The target is a Sel1 repeat family protein from Xanthomonas.

Target sequence: MSKLDLAQLQAESQAGNPAATVLYGSRTARSSRFESGVAILRKAAATGNIYAYYGLSEVYNGDTPQKNLVESAAYLRLAYLLGDRKASVAIARRGLSDVENIAADERAAVLYQIFANSPRPSPRPFE

Starting minibinder sequence: SEEEESKEILRRLTPEELDRYYSIVFAIRFLMLELADDAEKFKRRAKRFLRREAKKYGLKRDMVRALRYYIRALVKIARARLAAAQ

Computed backbone of the complex, before any changes:
């Protein structure tokens, strides 16, 4: 894994590296600046960065005070709705209750209206 | 329970079957939005859509059963929302 610090990630992100943008936004969100990090990720998602949808899902799925399984699952659904069909496997593997899945479906519909004209996301690189 | 059975069914589906499952789920959710003011029409349309998709793609019985459980849950929600709006 890269040892880039936050300033280096920011510089790589400003240079147009879409993976660095997601890493920068994610680390920012995991710091004391959650809302700034989420805003970075949502902006990247809106400009067609597929990694950002998964980044947002991971930020809400993390073991942090902002953990929100419904929001996390909604971003996977959003990736699916915007064209990343492989997200269906990740959605199914979350193992959420019916109540949580229904809530995530509804949240995804709201998010979809925000991101509907975004370019179709591409799959994340396999690791 | 229907919830436990649905989870077990989804665990057994292949990636291609999961893609088909969720394509139908979200089509039904958009239909629910379109018919938010008429839960009984939503119910009829959703069941008809599932029957047509099941025939068109040869869906496994387990998948159709999971989708029927999902539609049942959505109809309950649609009815509750209309009752609350009155």
């Amino acid at each position: 894994m890269s040892k880039l610090d936050l300033a280096q990630l920011q510089a790589e992100s400003q240079a147009g590296n879409p993976a660095a943008t997601v890493l920068y936004g994610s680390r920012t969100a995991r710091s004391s600046r959650f809302e700034s990090g989420v805003a970075i990720l949502r902006k990247a998602a809106a400009t067609g960065n597929i990694y950002a949808y998964y980044g947002l899902s991971e930020v809400y799925n993390g073991d942090t005070p902002q953990k929100n399984l419904v929001e996390s699952a909604a971003y996977l659904r959003l990736a699916y709705l915007l064209g990343d069909r492989k997200a269906s496997v990740a959605i199914a593997r979350r193992g959420l209750s019916d109540v949580e899945n229904i809530a995530a479906d509804e949240r995804a519909a709201v998010l979809y209206q925000i991101f509907a004209n975004s370019p179709r996301p591409s799959p994340r690189p396999f690791e | 329970s229907e919830e436990e059975e649905s989870k077990e069914i989804l665990r057994r589906l292949t990636p291609e079957e999961l893609d088909r499952y969720y394509s139908i789920v979200f089509a039904i959710r958009f239909l629910m939005l379109e018919l938010a003011d008429d839960a009984e029409k939503f119910k009829r349309r959703a069941k008809r859509f599932l029957r047509r998709e099941a025939k068109k793609y040869g869906l496994k019985r387990d998948m159709v059963r999971a989708l029927r459980y999902y539609i049942r849950a959505l109809v309950k929600i649609a009815r509750a929302r209309l009752a609350a709006a009155q």

All structures and outcomes described here are computed, and none has been measured in an experiment.

## Tyr22→Leu

Problem: What does Tyr22→Leu, in the binder's second helix, do to the starting design?

Solution: Predicted binding is weaker. Neither sequence can be placed on the target with confidence, so there are no contacts to explain the difference. The starting sequence remains the working design.

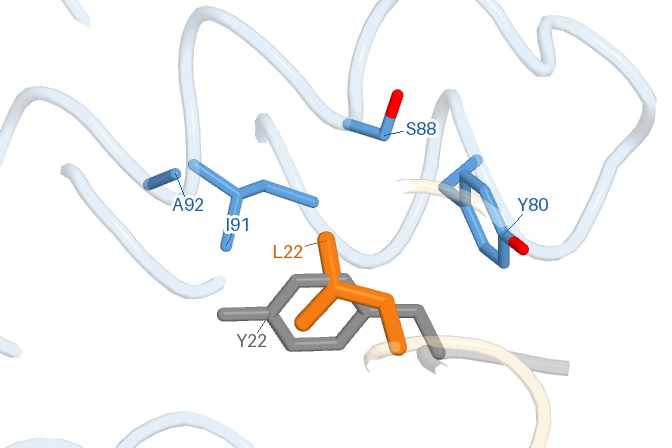
Tyr22→Leu with target Tyr80, Ser88, Ile91 and Ala92, showing the old side chain in gray, the new one in orange and target residues in blue. Throughout, dashed lines are the polar contacts of just the one model drawn; a bond that most other predictions lack is treated as absent in the text.

## Asp19→Gln + Arg81→Ala

Problem: How does the binder fare with Asp19→Gln + Arg81→Ala, which removes a charge from both helix 2 and helix 4?

Solution: The pair is computed to be unfavorable. There is no reliable bound structure before or after, and the effects of the two changes cannot be separated. Neither is kept.

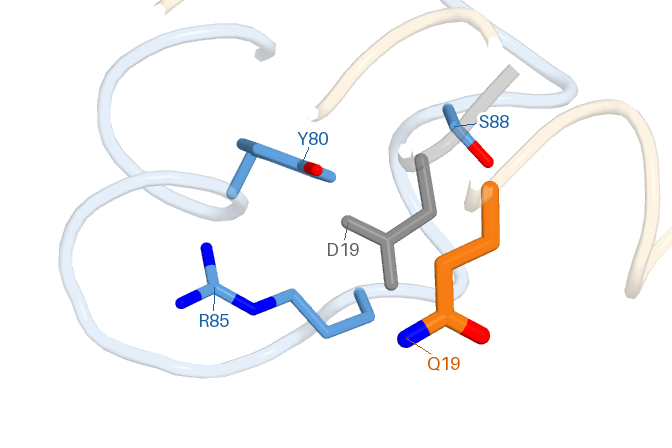
Asp19→Gln with target Tyr80, Arg85 and Ser88.

## Arg81→Asn

Problem: What follows from Arg81→Asn, which puts a short, neutral amide in binder helix 4?

Solution: Predicted binding is about the same. The binder has no well-defined position on the target either way, so this says little about the residue's role in a formed interface. Arg81 stays.

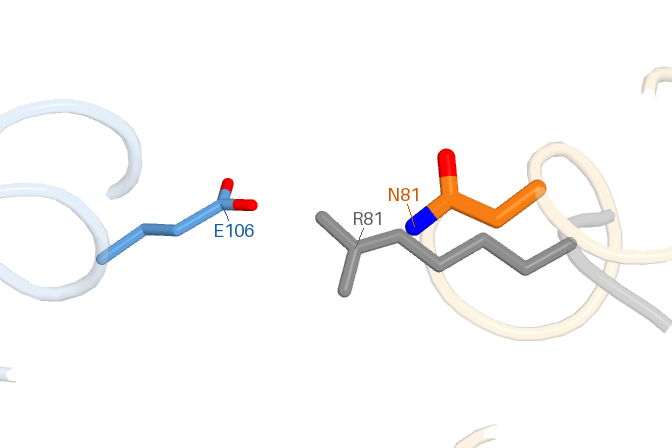
Arg81→Asn with target Glu106.

## Ala73→Val

Problem: Does a somewhat larger nonpolar side chain in binder helix 4, Ala73→Val, make a difference?

Solution: The variant is predicted to bind far more tightly. The binder now takes up a definite position, with its Val73 resting against target Ile102. Valine's two extra methyl groups probably reach a hydrophobic surface that alanine is too short to cover. This becomes the working design.

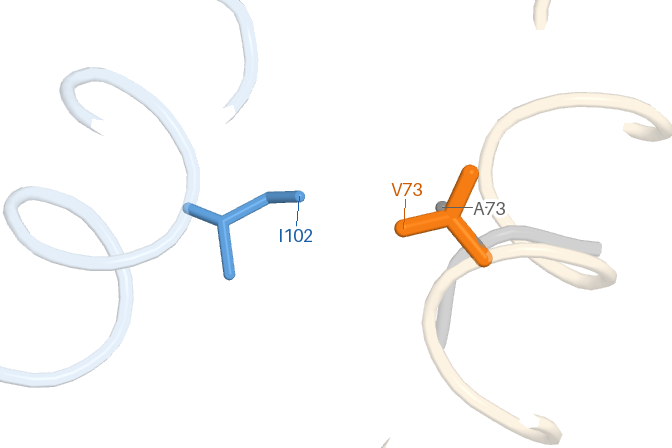
Ala73→Val with target Ile102.

## Leu18→Arg

Problem: What happens when Leu18→Arg brings a long, charged side chain into binder helix 2?

Solution: Predicted binding is much weaker. Binder Leu18 lies against target Val89 and Ala92, and with arginine the complex is no longer reliably modelled. That small nonpolar patch likely offers nothing to repay the cost of taking a charge out of water. Leu18 is retained.

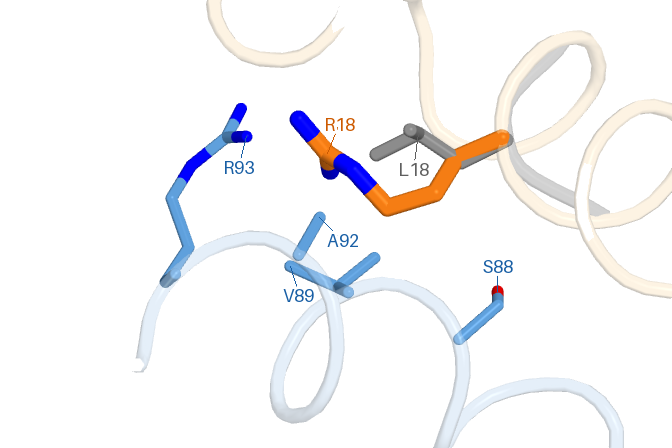
Leu18→Arg, overlaid on the working design's pose, with target Ser88, Val89, Ala92 and Arg93.

## Leu33→Gln

Problem: How does the polar change Leu33→Gln, farther along binder helix 2, affect the design?

Solution: It is computed to be highly favorable. Both side chains only graze target Ala109, so the local contacts do not explain the gain. Elsewhere, binder Lys7 gains a hydrogen bond to the backbone of target Gly95, while binder Phe30 loses contact with target Leu81. Gln33 joins Val73 in the working design.

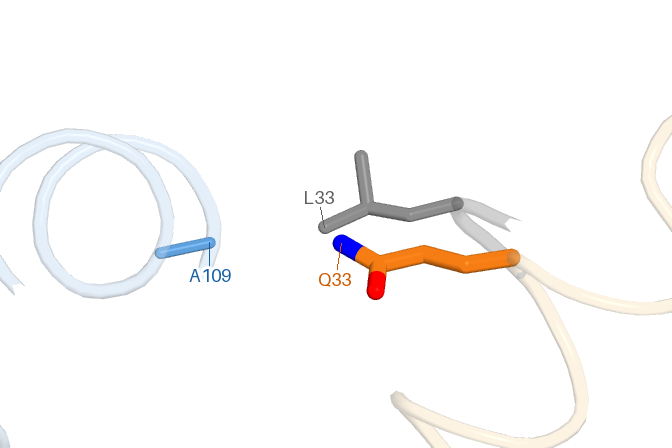
Leu33→Gln with target Ala109.

## Arg81→Gly

Problem: What is the effect of Arg81→Gly, which removes a side chain from binder helix 4?

Solution: The change is predicted to impair binding severely. In the working design, Arg81 forms a salt bridge with target Glu106, whereas glycine makes no lasting contact. The lost charge pair is a likely cause, and glycine may also loosen the helix. Asparagine was perhaps tolerated earlier because there was no settled interface to disrupt. Arg81 is kept.

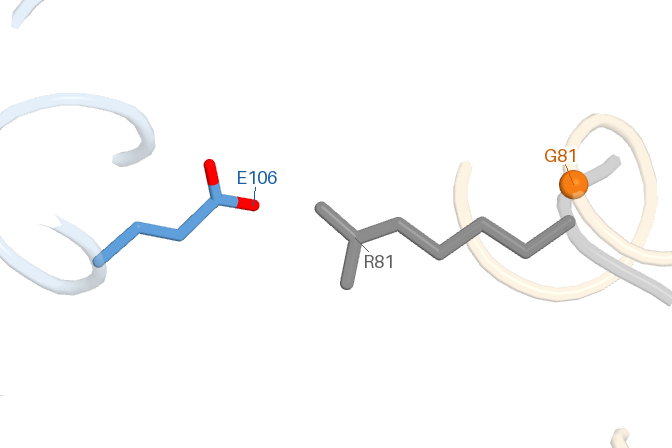
Arg81→Gly with target Glu106.

## Phe26→Tyr + Arg81→Gln

Problem: What comes of Phe26→Tyr + Arg81→Gln, which adds a hydroxyl in binder helix 2 and removes a charge in helix 4?

Solution: This variant is predicted to bind far more weakly. Binder Tyr26 keeps the ring's contacts with target Arg77, Tyr80 and Leu81 and adds hydrogen bonds to Arg77 and Asp105. However, binder Gln81 hardly reaches target Glu106, which loses its salt bridges to both binder Arg81 and Arg29. Those losses may outweigh the new bonds, though neither change is isolated. Both are dropped.

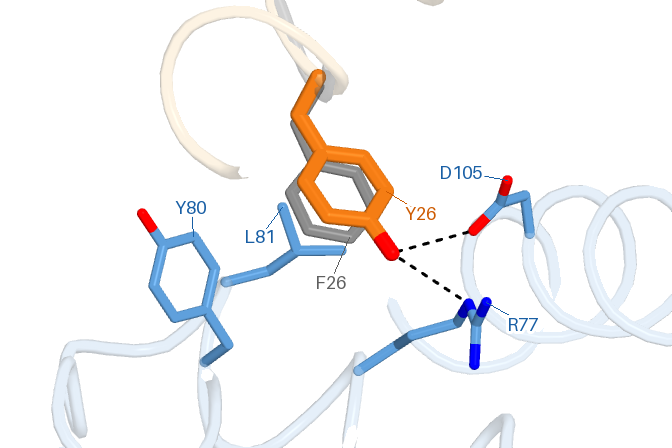
Phe26→Tyr with target Arg77, Tyr80, Leu81 and Asp105.

## Tyr22→Trp

Problem: How does binder helix 2 respond to the larger aromatic group of Tyr22→Trp?

Solution: Predicted binding is far weaker. Binder Tyr22 nestles among target Tyr80, Ser88, Ile91 and Ala92, and tryptophan leaves the binder's placement uncertain. Since the smaller leucine also fared worse in the starting design, the site seems to suit tyrosine's particular size and shape. The working design is unchanged.

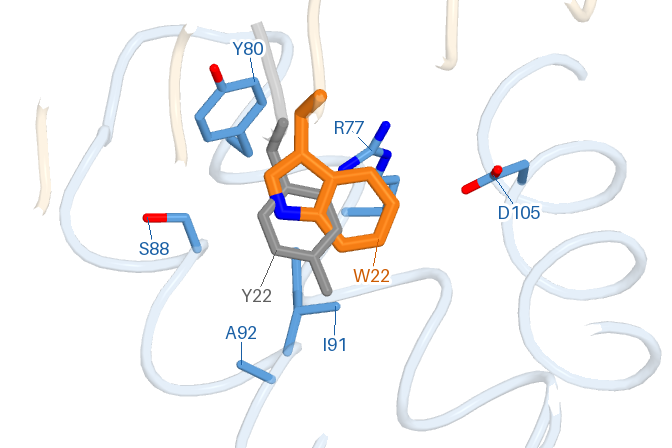
Tyr22→Trp with target Arg77, Tyr80, Ser88, Ile91, Ala92 and Asp105.

## Leu18→Tyr + Asp19→Glu

Problem: What if two neighbors in binder helix 2 both grow, through Leu18→Tyr + Asp19→Glu?

Solution: The combination is computed to be strongly unfavorable. In the working design, Leu18 covers target Val89 and Ala92, while Asp19 hydrogen-bonds to target Tyr80 and forms a salt bridge with target Arg85. The variant gives no dependable bound structure. Tyrosine may crowd the patch, or the longer glutamate may misplace the charge, but the pair cannot tell us which. Neither carries forward.

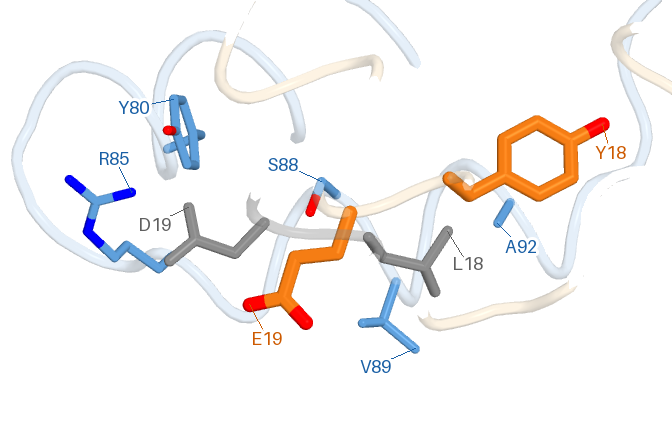
Leu18→Tyr + Asp19→Glu with target Tyr80, Arg85, Ser88, Val89 and Ala92.

## Phe26→Leu

Problem: Phe26→Leu keeps this position in binder helix 2 hydrophobic but removes its ring, so what is the result?

Solution: The change is predicted to impair binding greatly. Leucine still meets target Tyr80 and Leu81 but no longer reaches Arg77, which suggests that the ring is needed to span all three. New contacts, from binder Phe49 to target Phe126 and from binder Val73 to target Asp98, do not compensate. Phe26 stays.

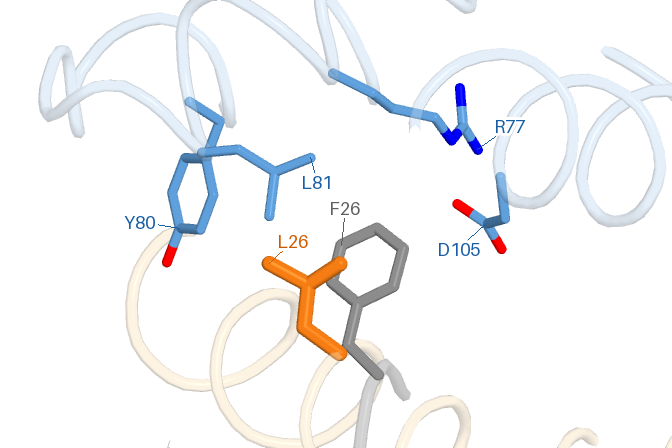
Phe26→Leu with target Arg77, Tyr80, Leu81 and Asp105.

## Tyr69→Phe

Problem: Does it matter if Tyr69→Phe takes a hydroxyl away from binder helix 4?

Solution: Predicted binding becomes much weaker. Binder Tyr69 leans on target Asp98 and hydrogen-bonds to it, while phenylalanine only brushes it. The acidic group probably needs a hydrogen-bond donor, which a bare ring cannot supply. Binder Phe30 regains contact with target Leu81, but this is not enough, and the change is discarded.

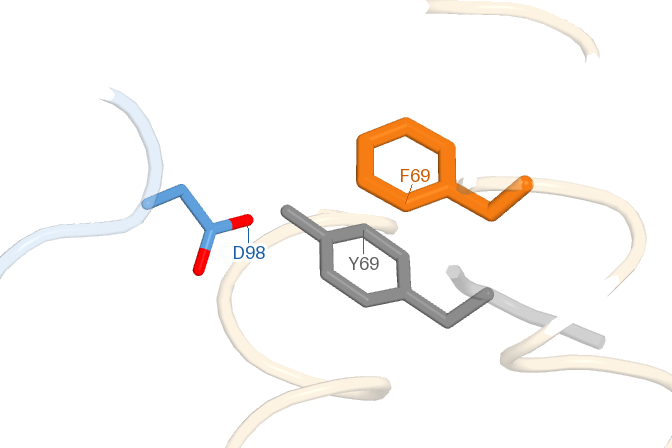
Tyr69→Phe with target Asp98.

## Tyr70→Arg

Problem: How does a positive charge at the next position of binder helix 4, Tyr70→Arg, perform?

Solution: Predicted binding is essentially unchanged. Tyrosine's hydrogen bond to target Asp105 gives way to a salt bridge, but the new arginine also lies close to target Arg77. Attraction and repulsion plausibly cancel on this surface of mixed charge. The working design keeps Tyr70.

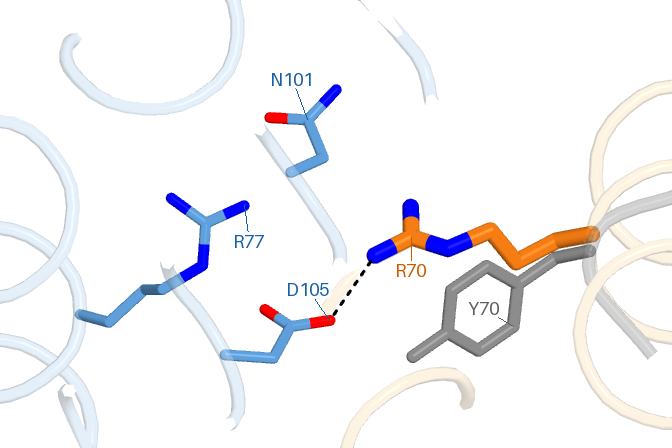
Tyr70→Arg with target Arg77, Asn101 and Asp105.

## Pro15→Tyr

Problem: What does Pro15→Tyr do near the beginning of binder helix 2?

Solution: It is computed to be very unfavorable. Binder Pro15 sits against target Val89, whereas tyrosine lies on target Arg85 and Lys86. The compact nonpolar contact may be the more valuable one, and proline, which suits the first turn of a helix, may also help set the local shape. Pro15 remains.

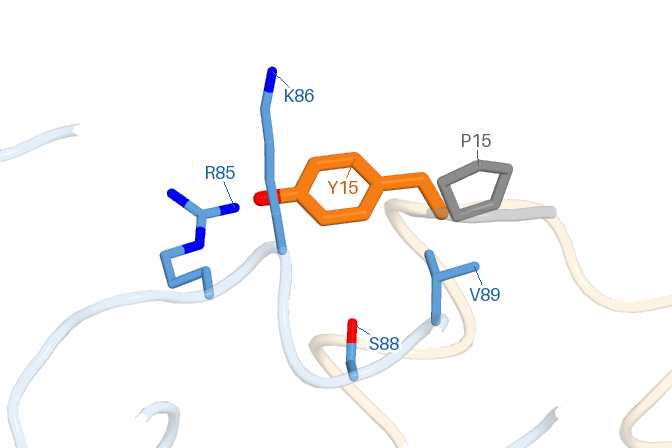
Pro15→Tyr with target Arg85, Lys86, Ser88 and Val89.

## Arg29→Ile + Tyr69→His

Problem: What is the joint effect of Arg29→Ile + Tyr69→His, in binder helices 2 and 4?

Solution: Together they are predicted to improve binding. Binder Ile29 gives up arginine's salt bridges to target Asp105 and Glu106 but lies against both residues, and binder His69 preserves the hydrogen bond to target Asp98. Binder Phe26 gains contact with target Asp105, and binder Phe30 with target Leu81 and Ala109, although binder Lys7 loses its bond to target Gly95.

Closer packing along helix 2 may more than repay the lost charge pairs, but neither change can be credited alone. Both enter the working design.

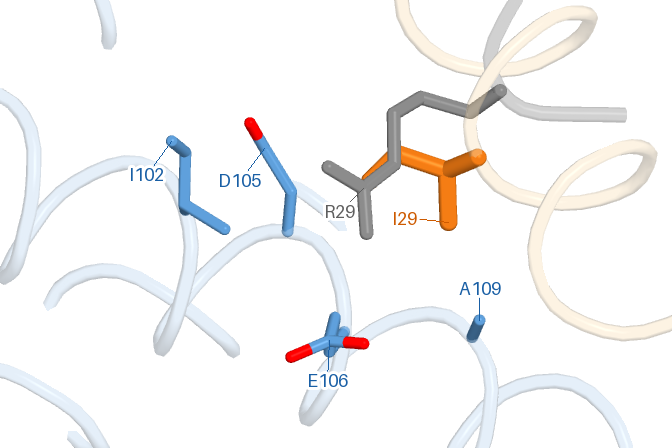
Arg29→Ile with target Ile102, Asp105, Glu106 and Ala109.

## Tyr22→Met + Gln33→Tyr

Problem: How does the design fare when Tyr22→Met + Gln33→Tyr removes one ring from binder helix 2 and adds another?

Solution: The variant is predicted to bind much more weakly. Binder Met22 still touches target Tyr80, Ser88 and Ile91 but loses Ala92. Binder Tyr33 hydrogen-bonds to target Glu106, which glutamine only skimmed. Nearby, binder Phe30 and Met32 lose target Tyr112 and Glu106, respectively, while binder Leu18 and Phe26 gain target Ser88 and Ala108.

A cost from replacing Tyr22 would agree with the other variants at that position, though Tyr33 may contribute. Both changes are set aside.

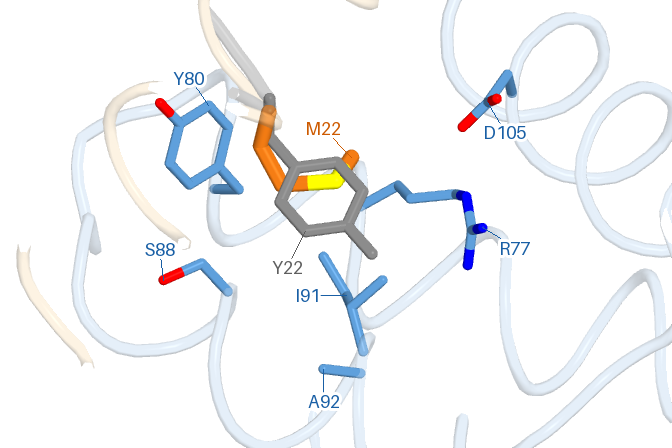
Tyr22→Met with target Arg77, Tyr80, Ser88, Ile91, Ala92 and Asp105.

## Phe26→Trp

Problem: What happens when Phe26→Trp enlarges the ring in the middle of binder helix 2?

Solution: Predicted binding is far weaker. The contacts do not account for this: tryptophan keeps target Arg77, Tyr80, Leu81 and Asp105 and adds Ala108, and binder Lys7 recovers its hydrogen bond to the backbone of target Gly95. The bulkier ring might strain the fit even as it touches more of the target. Phe26 is retained.

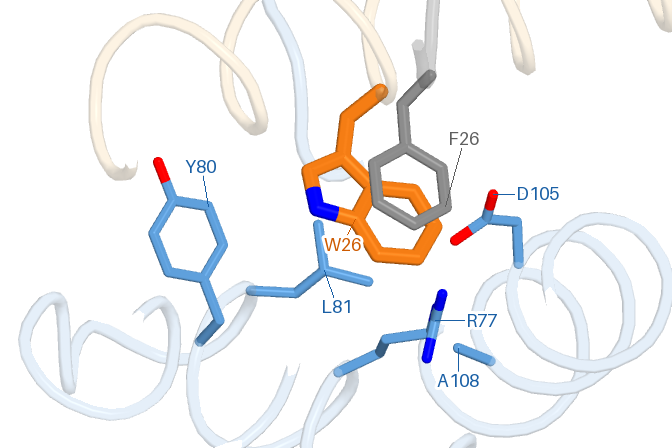
Phe26→Trp with target Arg77, Tyr80, Leu81, Asp105 and Ala108.

## Asp19→Leu

Problem: What results from Asp19→Leu, which swaps an acid in binder helix 2 for a nonpolar side chain of similar shape?

Solution: The change is computed to be highly unfavorable. The hydrogen bonds from this position to target Tyr80 and the salt bridge to target Arg85 disappear, and the binder shifts, placing Leu19 against target Tyr80 and Phe126. Binder Pro15, Leu18 and Tyr22 lose target Val89, Ala92 and Ser88, respectively. Pro15 and Leu18 now meet target Tyr80, and binder Val25 meets target Asp105. Aspartate's polar bonds appear to hold the helix in register, and Asp19 is kept.

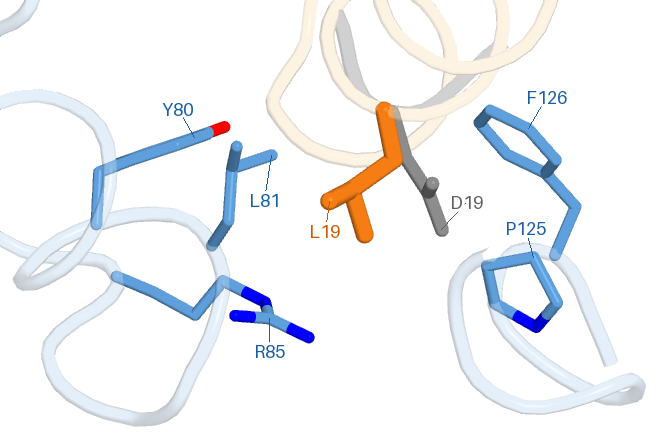
Asp19→Leu, with the old binder overlaid on the new pose, beside target Tyr80, Leu81, Arg85, Pro125 and Phe126.

## The final design

The best design carries Arg29→Ile + Leu33→Gln + Tyr69→His + Ala73→Val. Its predicted binding is far stronger than that of the starting design, and its interface is modelled with confidence.

Final sequence: SEEEESKEILRRLTPEELDRYYSIVFAIIFLMQELADDAEKFKRRAKRFLRREAKKYGLKRDMVRALRHYIRVLVKIARARLAAAQ

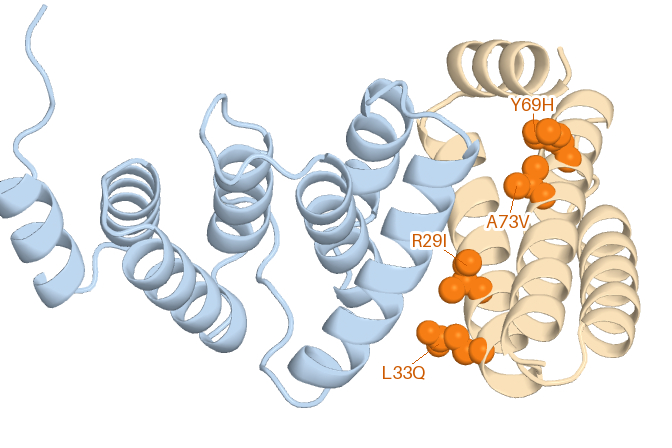
The whole final complex, with the target in pale blue, the binder in pale orange and the side chains that differ from the start as orange spheres.

## What this target wants from a binder

The predictions favor an interface carried mainly by binder helices 2 and 4. On helix 2, they favor compact nonpolar residues, Pro15 and Leu18, over the patch formed by target Val89 and Ala92, and the short acid Asp19 facing target Tyr80 and Arg85. Single aromatic rings do best at binder positions 22 and 26, with tyrosine and phenylalanine, respectively, both meeting target Tyr80. Binder Ile29, Phe30 and Met32 extend the packing toward target Glu106, Ala109 and Tyr112. Glutamine is preferred to leucine at binder position 33, for reasons the contacts leave unclear.

On helix 4, the predictions favor a hydrogen-bond donor at position 69 for target Asp98, and valine at 73 to join binder Tyr70, Leu74 and Ile77 around target Ile102. Binder Tyr70 also bonds to target Asp105, where arginine does about as well, and binder Arg81 supplies a positive partner for target Glu106.

In the binder, the predictions argue against resizing the rings at 22 and 26, placing a bulky ring at 15 or a positive charge at 18, and stripping the polar groups from 19, 69 or 81. Extra contacts alone are a poor guide, since several variants gain them and are still predicted to bind much more weakly.